Engineer: The target is replication protein RepA from a Candidatus Woesearchaeota archaeon: MPEMQTSMEAVRLNPLIPAYKEKFIKDIKKEDIKLAVSGIIVSKDNGKIVIDDTTGNIPVEIETELEMNKFVRVFGVLIPYDDGFEVQGHIIQDLSELDIEKYMKVKALLQ

The starting binder is a nanobody, numbered sequentially: QVQLQESGGGSVQAGGSLKLSCAASGRTDSIVAIGWFRQAPGQDREFVATIATGILKRYADSVKGRFTISRDNAKNTGYLQMNSLKPEDTAVYYCAARDLNTYFPGGGYGYWGQGTQVTVSS

Predicted complex (target, then binder):
Amino acid sequence: MPEMQTSMEAVRLNPLIPAYKEKFIKDIKKEDIKLAVSGIIVSKDNGKIVIDDTTGNIPVEIETELEMNKFVRVFGVLIPYDDGFEVQGHIIQDLSELDIEKYMKVKALLQ
Amino acid sequence: QVQLQESGGGSVQAGGSLKLSCAASGRTDSIVAIGWFRQAPGQDREFVATIATGILKRYADSVKGRFTISRDNAKNTGYLQMNSLKPEDTAVYYCAARDLNTYFPGGGYGYWGQGTQVTVSS
């Protein structure tokens, strides 16, 4: 990431790098670019996982040591296809130690 | 192919309890979520609850605190424990399942049972 020379003063006028948008999978649209999704890892195959957040599931291209059934948040870039979506994952966080029910409740309120 | 069979429906008085079961058979290894929906006469089918992998749960606001969803992965069976039932819970309850091949934006459920009647009298 380039230096935030403008710190935060330019963000409101014309941000050069869009902020990640936290999304439920059902609410992802083709216009989304940088997003974060949170859910349970339901499938893991070399270099790709699938996460399910109870509203849907989405494949994520990411290398990770995290295992099936972990609750995670993935930050990445949306890759749209004709019949679906995939995320090019950049960062993955293990959130399994959180109160997952409360986390998901708060996320729903902030949408 | 996956087949879903609901059981446990019936009639109870208001304040009572029922436990619904949803048994999955066929190629069940790809099922990642089980959901419950309901439909009263003359109304659209509405979401009730869902559980992903036996861990992550979501409920409709109208049933929070009264209904509990669970799943036994070894038996490929989902459950809906319904407590403090009200007449407005009267509906046909449907089990549904989502597998790994159901992609966004479809996000829905690819397999459905035939439904089980729940009737709550005042």

Where does it sit?

Analyst: Its CDR2 and CDR3 loops meet the target's strand residues Ile40, Val42 and Asn57, and the loop following Asp52. Nothing here is measured in a lab: structures and outcomes alike are computed. Each mutant is compared with the baseline, the best design so far, and its mutations are kept only if it wins.

Engineer: Say we put T53I and F104M into the binder. Predicted gain, loss, or no real change in binding?

Analyst: No real change. Ile53 touches the target's Val42, as threonine does. The binder's Met104 gives up phenylalanine's contacts with the target's Ile25, Ile28 and Phe85, suggesting that this greasy patch is dispensable.

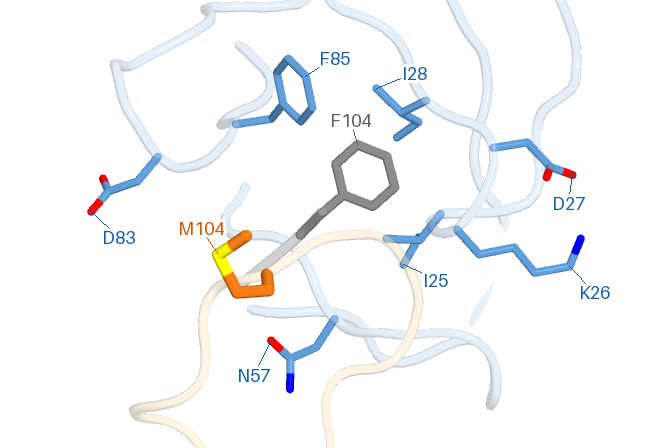
F104M near the target's Ile25, Ile28 and Phe85, with the old side chain gray, the new one orange and target residues blue. Dashes in these pictures mark polar contacts in a single prediction; the text follows the consensus of the predictions, so the two can differ.

Engineer: Would K57Y with F104Y be predicted to bind better or worse than the baseline?

Analyst: About the same. Binder position 57 only grazes the target either way. Tyr104 leaves the greasy patch, while the binder's Tyr103 replaces Pro105 against the target's Phe85, perhaps compensating.

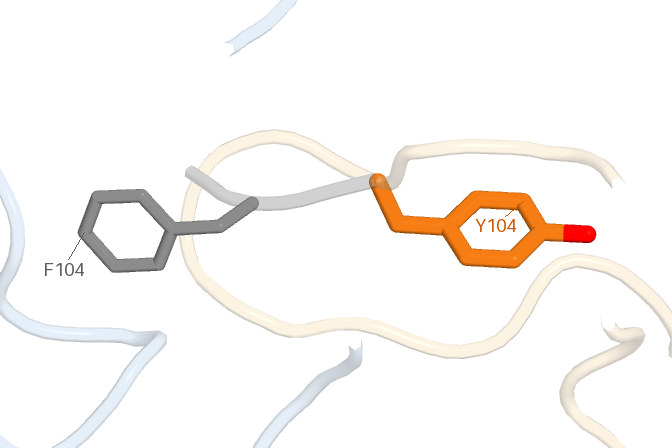
F104Y, with the old binder overlaid on the new pose and no target residue close enough to draw.

Engineer: Good or bad for predicted binding: T50R with R98K?

Analyst: Very bad; the binder can't be placed reliably. In the baseline, its Thr50 rests on the target's Thr54 and its Arg98 forms a salt bridge with the target's Asp52. Lysine keeps the charge but may miss the geometry, or Arg50 may be too bulky.

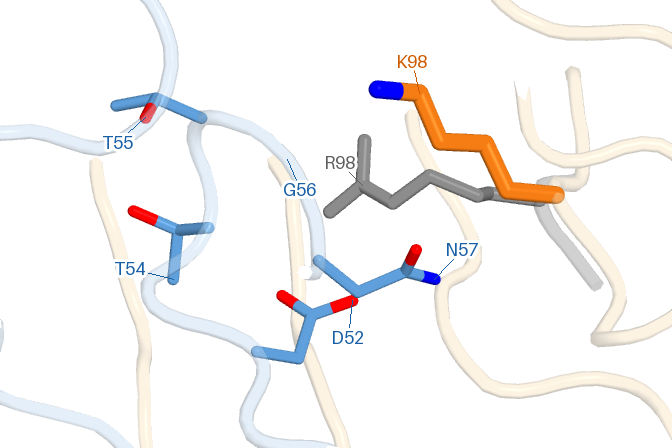
R98K overlaid on the earlier pose, near the target's Asp52 and Thr54.

Engineer: Say we make R58Y and D99I. Gain or loss?

Analyst: A large predicted loss, with the pose uncertain. The binder's Arg58 hydrogen-bonds to both side chain and backbone of the target's Thr54, which tyrosine probably can't reproduce. Replacing Asp99 may also disturb a backbone hydrogen bond with the target's Asn57.

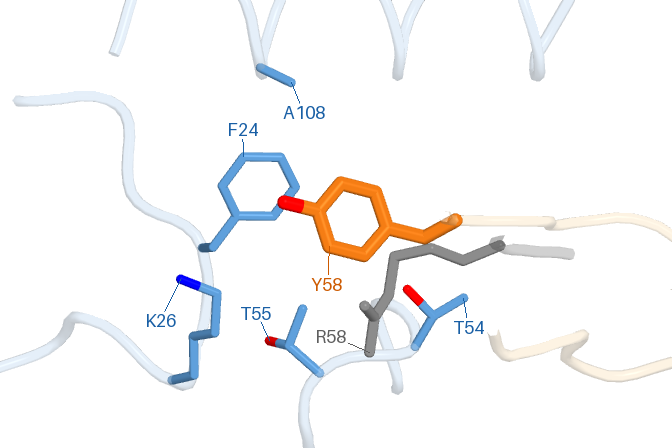
R58Y near the target's Thr54 and Thr55.

Engineer: Would R58T with R98S do better or worse?

Analyst: Far worse in the prediction, with no dependable placement. Both arginines become short and neutral, presumably unable to reach the target's Thr54 and Asp52.

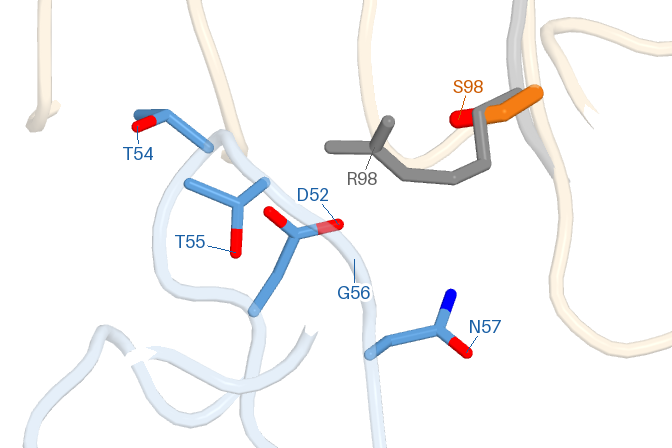
R98S overlaid on the earlier pose, near the target's Asp52 and Thr54.

Engineer: Good or bad: L56Y, Y103S and F104S?

Analyst: Predicted to be very bad, and the pose is unresolved. The binder's Leu56 normally nestles among the target's Ile40, Asp53, Thr54, Phe71 and Met104, where tyrosine may not fit. The serines also remove rings that meet the target's Pro59 and greasy patch, so the cause is ambiguous.

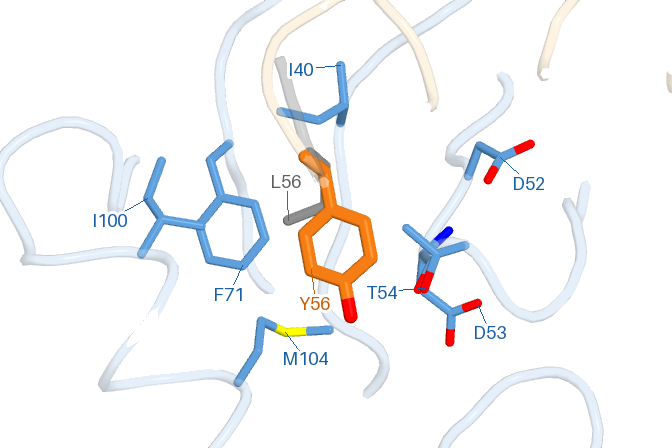
L56Y overlaid on the earlier pose, near the target's Ile40, Phe71 and Met104.

Engineer: Say we introduce R98H and T102S. What happens?

Analyst: A large predicted loss, without a trustworthy pose. Serine could plausibly keep Thr102's backbone hydrogen bond with the target's Asn57. Histidine, shorter than arginine and mostly neutral, is the likelier problem, since it would struggle to pair with the target's Asp52.

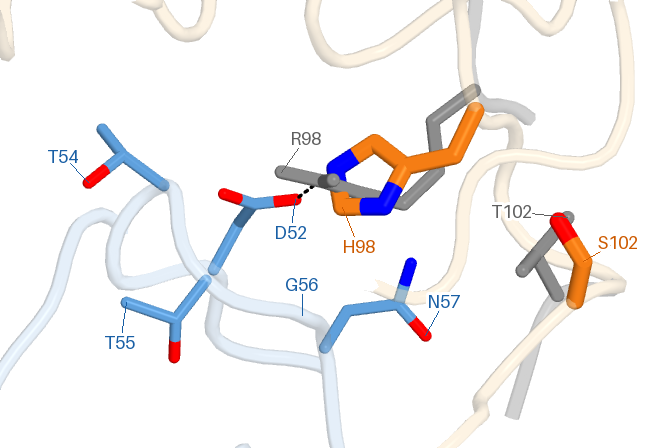
R98H and T102S near the target's Asp52 and Asn57.

Engineer: Would V32L, T53G and L56R beat the baseline?

Analyst: They are predicted to be far worse, with no settled position. The binder's Val32, in CDR1, and Thr53 both lean on the target's Val42. That fit may be spoiled, and Arg56 would bring charge into a largely nonpolar pocket.

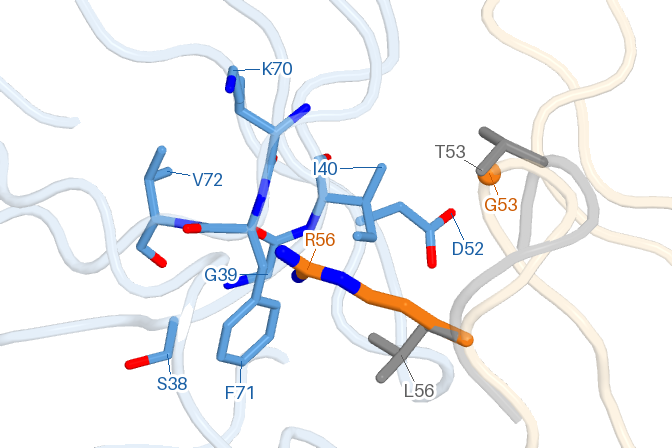
L56R and T53G overlaid on the earlier pose, near the target's Ile40, Asp52 and Phe71.

Engineer: Good or bad: L56Q with F104L?

Analyst: Very bad for predicted binding; the docking is unreliable. Binder position 104 tolerates other replacements, so suspicion falls on Gln56, whose polar amide would suit the target's Ile40 and Phe71 poorly.

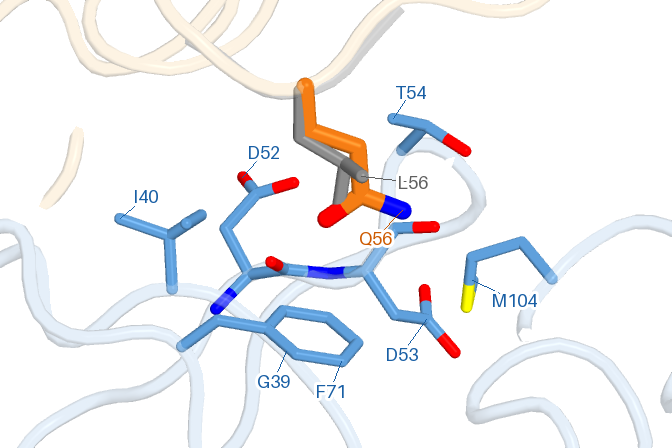
L56Q overlaid on the earlier pose, near the target's Ile40 and Phe71.

Engineer: Say we make L100Y and G107H. Gain or loss?

Analyst: No real change is predicted. The binder's Leu100 touches the target's Val42, Ser43 and Val50, whereas tyrosine keeps only Ser43. His107 merely brushes the target's Thr55, and the binder's Ala52 slips off the target's Asp52. These contacts seem to have some slack.

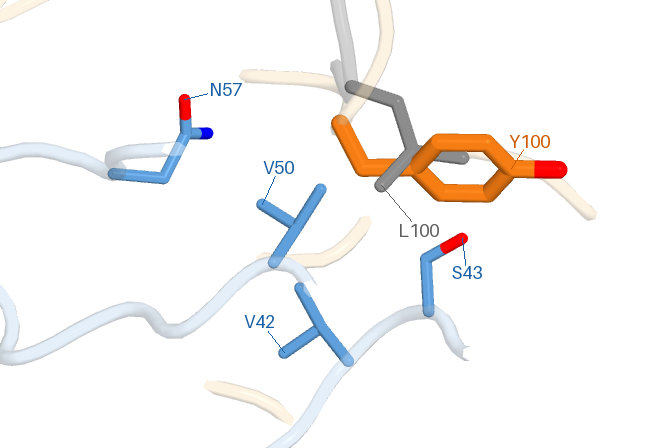
L100Y near the target's Val42, Ser43 and Val50.

Engineer: Would I55S with Y103F be better or worse?

Analyst: Far worse as modelled, with the placement in doubt. Phenylalanine keeps the ring that meets the target's Pro59, though it lacks the hydroxyl. Serine removes Ile55's nonpolar bulk against the target's Ile40 and Asn69, plausibly the greater cost.

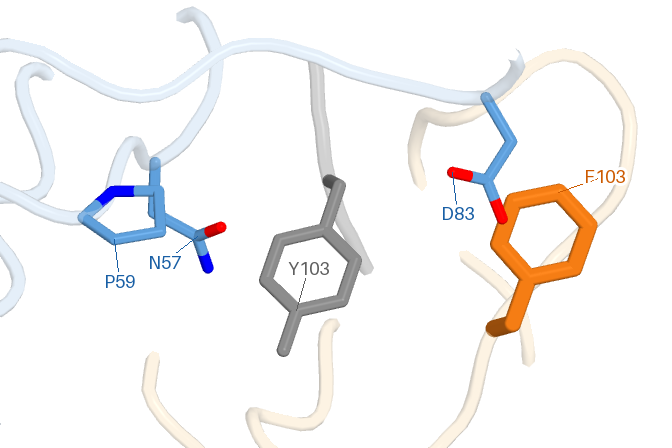
Y103F overlaid on the earlier pose, near the target's Asn57, Pro59 and Asp83.

Engineer: Good or bad: V32P, R58E and F104I?

Analyst: Bad, in the prediction. Pro32 keeps the target's Val42 and adds Asp52, but Glu58 loses arginine's hydrogen bonds to the target's Thr54. Ile104 makes no lasting contact, and the binder's Leu56 and Pro105 leave the target's Phe71 and Phe85, respectively.

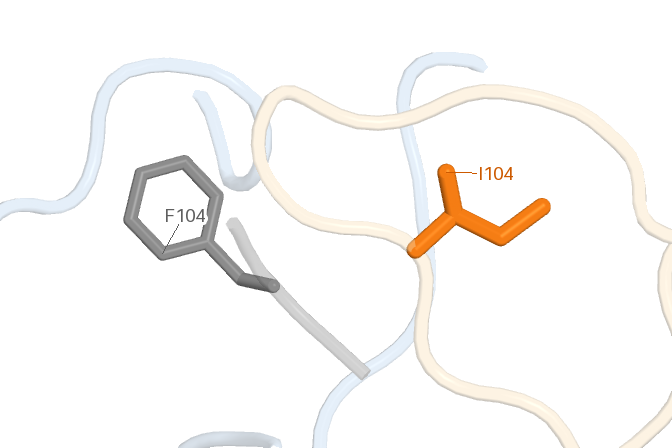
F104I, with the old binder overlaid on the new pose and no target residue near enough to show.

Engineer: Say we pair R58E with D99N. Gain or loss?

Analyst: A predicted loss. Asn99 preserves the backbone hydrogen bond with the target's Asn57, which points toward Glu58. It still touches the target's Thr54, but a carboxylate can't donate hydrogen bonds as arginine does.

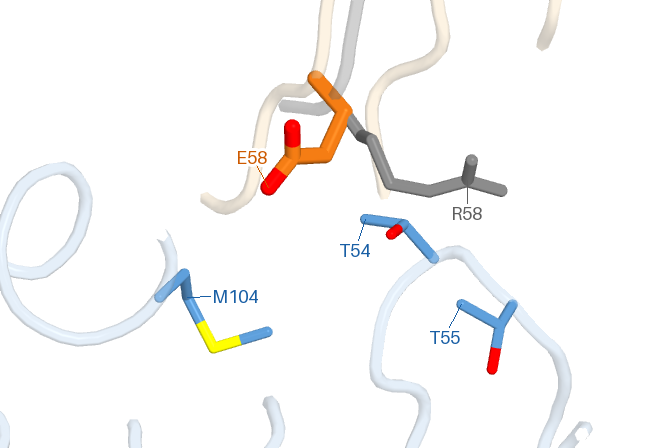
R58E near the target's Thr54, Thr55 and Met104.

Engineer: Would G54S, L100P and F104Y bind better or worse?

Analyst: Better, by prediction, so this becomes the baseline. The contacts don't explain it. Ser54 and Tyr104 have no steady partners, Pro100 keeps only the target's Val42, and the binder's Thr53 and Pro105 lose contacts. Proline may stiffen CDR3 usefully, but no mutant isolates it.

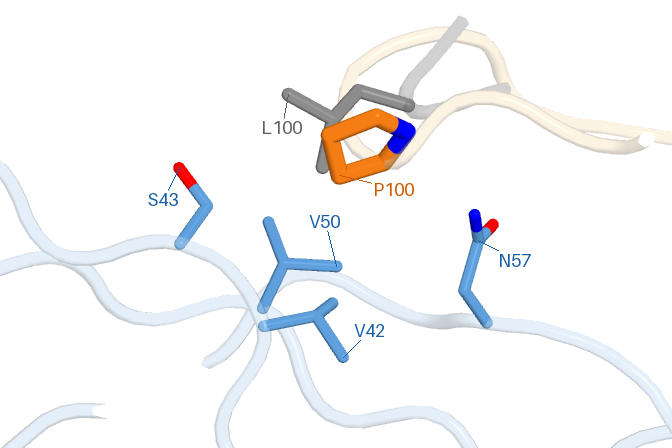
L100P near the target's Val42, Ser43 and Val50.

Engineer: Good or bad: A52L with K57T?

Analyst: Good for predicted binding, and both carry forward. The binder's Ala52 only skims the target's Asp52 and Thr54. Leucine presses against both and reaches Ile40, probably filling spare space. Binder position 57 loses a faint contact, and the backbone hydrogen bond with the target's Asn57 passes from Asp99 to Thr102.

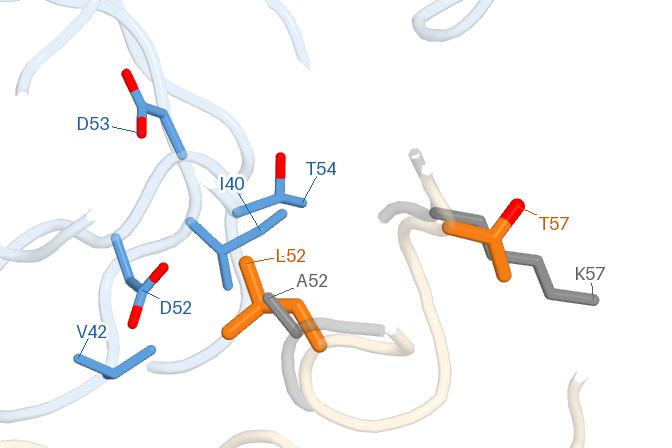
A52L and K57T near the target's Ile40, Asp52 and Thr54.

Engineer: Say we add L52I and L56A. Gain or loss?

Analyst: No real change is predicted, so the baseline stands. Ile52 keeps leucine's partners. Ala56 trades the target's Thr54 and Ile100 for Ile40. A small nonpolar residue seems sufficient there, at least with a larger one at binder position 52.

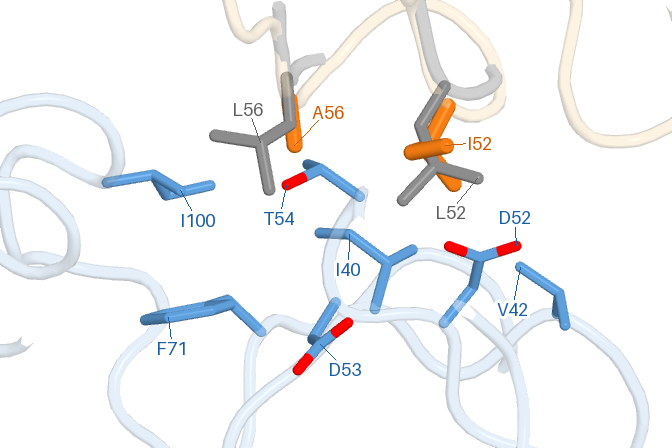
L52I and L56A near the target's Ile40, Thr54 and Ile100.

Engineer: Would G106S with G107D do better or worse?

Analyst: Predicted better, making a new baseline. The glycines hardly touch the target, whereas Ser106 and Asp107 both hydrogen-bond to its Thr55, backbone to backbone, and Ser106 rests against its Lys26. The binder's Tyr104 gains backbone bonding with the target's Asn57, and Arg98 bonds to the target's Thr54 backbone, though Tyr103 leaves the target's Asp83. Replacing flexible glycines may steady the loop in a shape suited to these bonds.

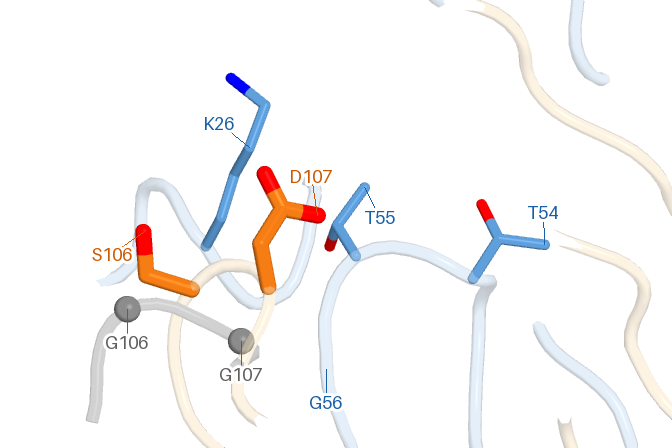
G106S and G107D near the target's Lys26 and Thr55.

Engineer: Good or bad: L56G with P100V?

Analyst: Very bad in the prediction, leaving no credible pose. Glycine removes the side chain that meets the target's Ile40, Thr54, Phe71 and Ile100, and may loosen CDR2. Valine could still touch the target's Val42, but lacks proline's rigidity. Either could be responsible.

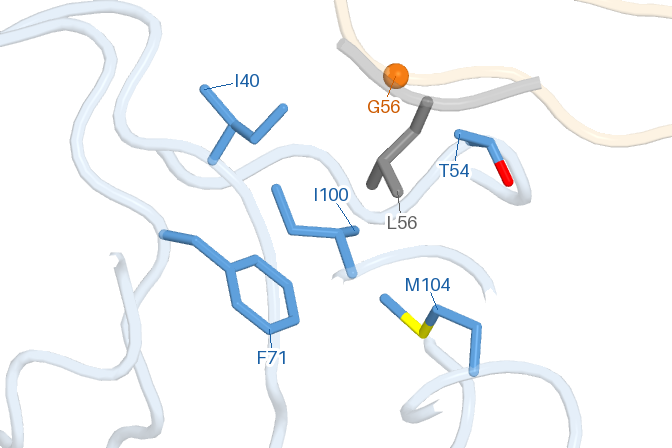
L56G near the target's Ile40, Phe71 and Ile100.

Engineer: Which design is best overall?

Analyst: The one carrying A52L, G54S, K57T, L100P, F104Y, G106S and G107D. It has a confidently modelled interface and is predicted to bind far better than the start: QVQLQESGGGSVQAGGSLKLSCAASGRTDSIVAIGWFRQAPGQDREFVATILTSILTRYADSVKGRFTISRDNAKNTGYLQMNSLKPEDTAVYYCAARDPNTYYPSDGYGYWGQGTQVTVSS

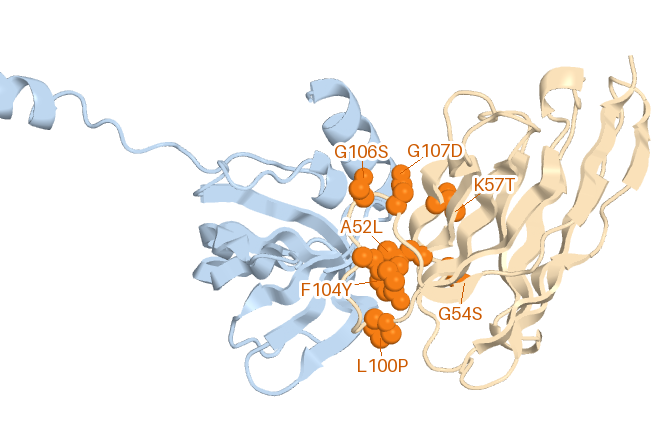
The final complex, with the target pale blue, the binder pale orange and side chains changed from the start as orange spheres.

Engineer: What does this target want from a binder?

Analyst: The predictions favor arginines at binder positions 58 and 98, engaging the target's Thr54 and Asp52. Every mutant replacing either fares worse, though always alongside other mutations.

They also favor nonpolar CDR2 side chains around the target's Ile40: leucine or isoleucine at 52, isoleucine at 55, and leucine at 56, where alanine is tolerated alongside Ile52. In CDR3, the favored combination is Pro100 against the target's Val42, with Tyr104, Ser106 and Asp107 offering backbone hydrogen bonds to its Asn57 and Thr55. Phe104's original greasy contacts appear optional.

The predictions argue against reversing the charge at binder position 58, serine at 55, and polar, charged or glycine residues at 56.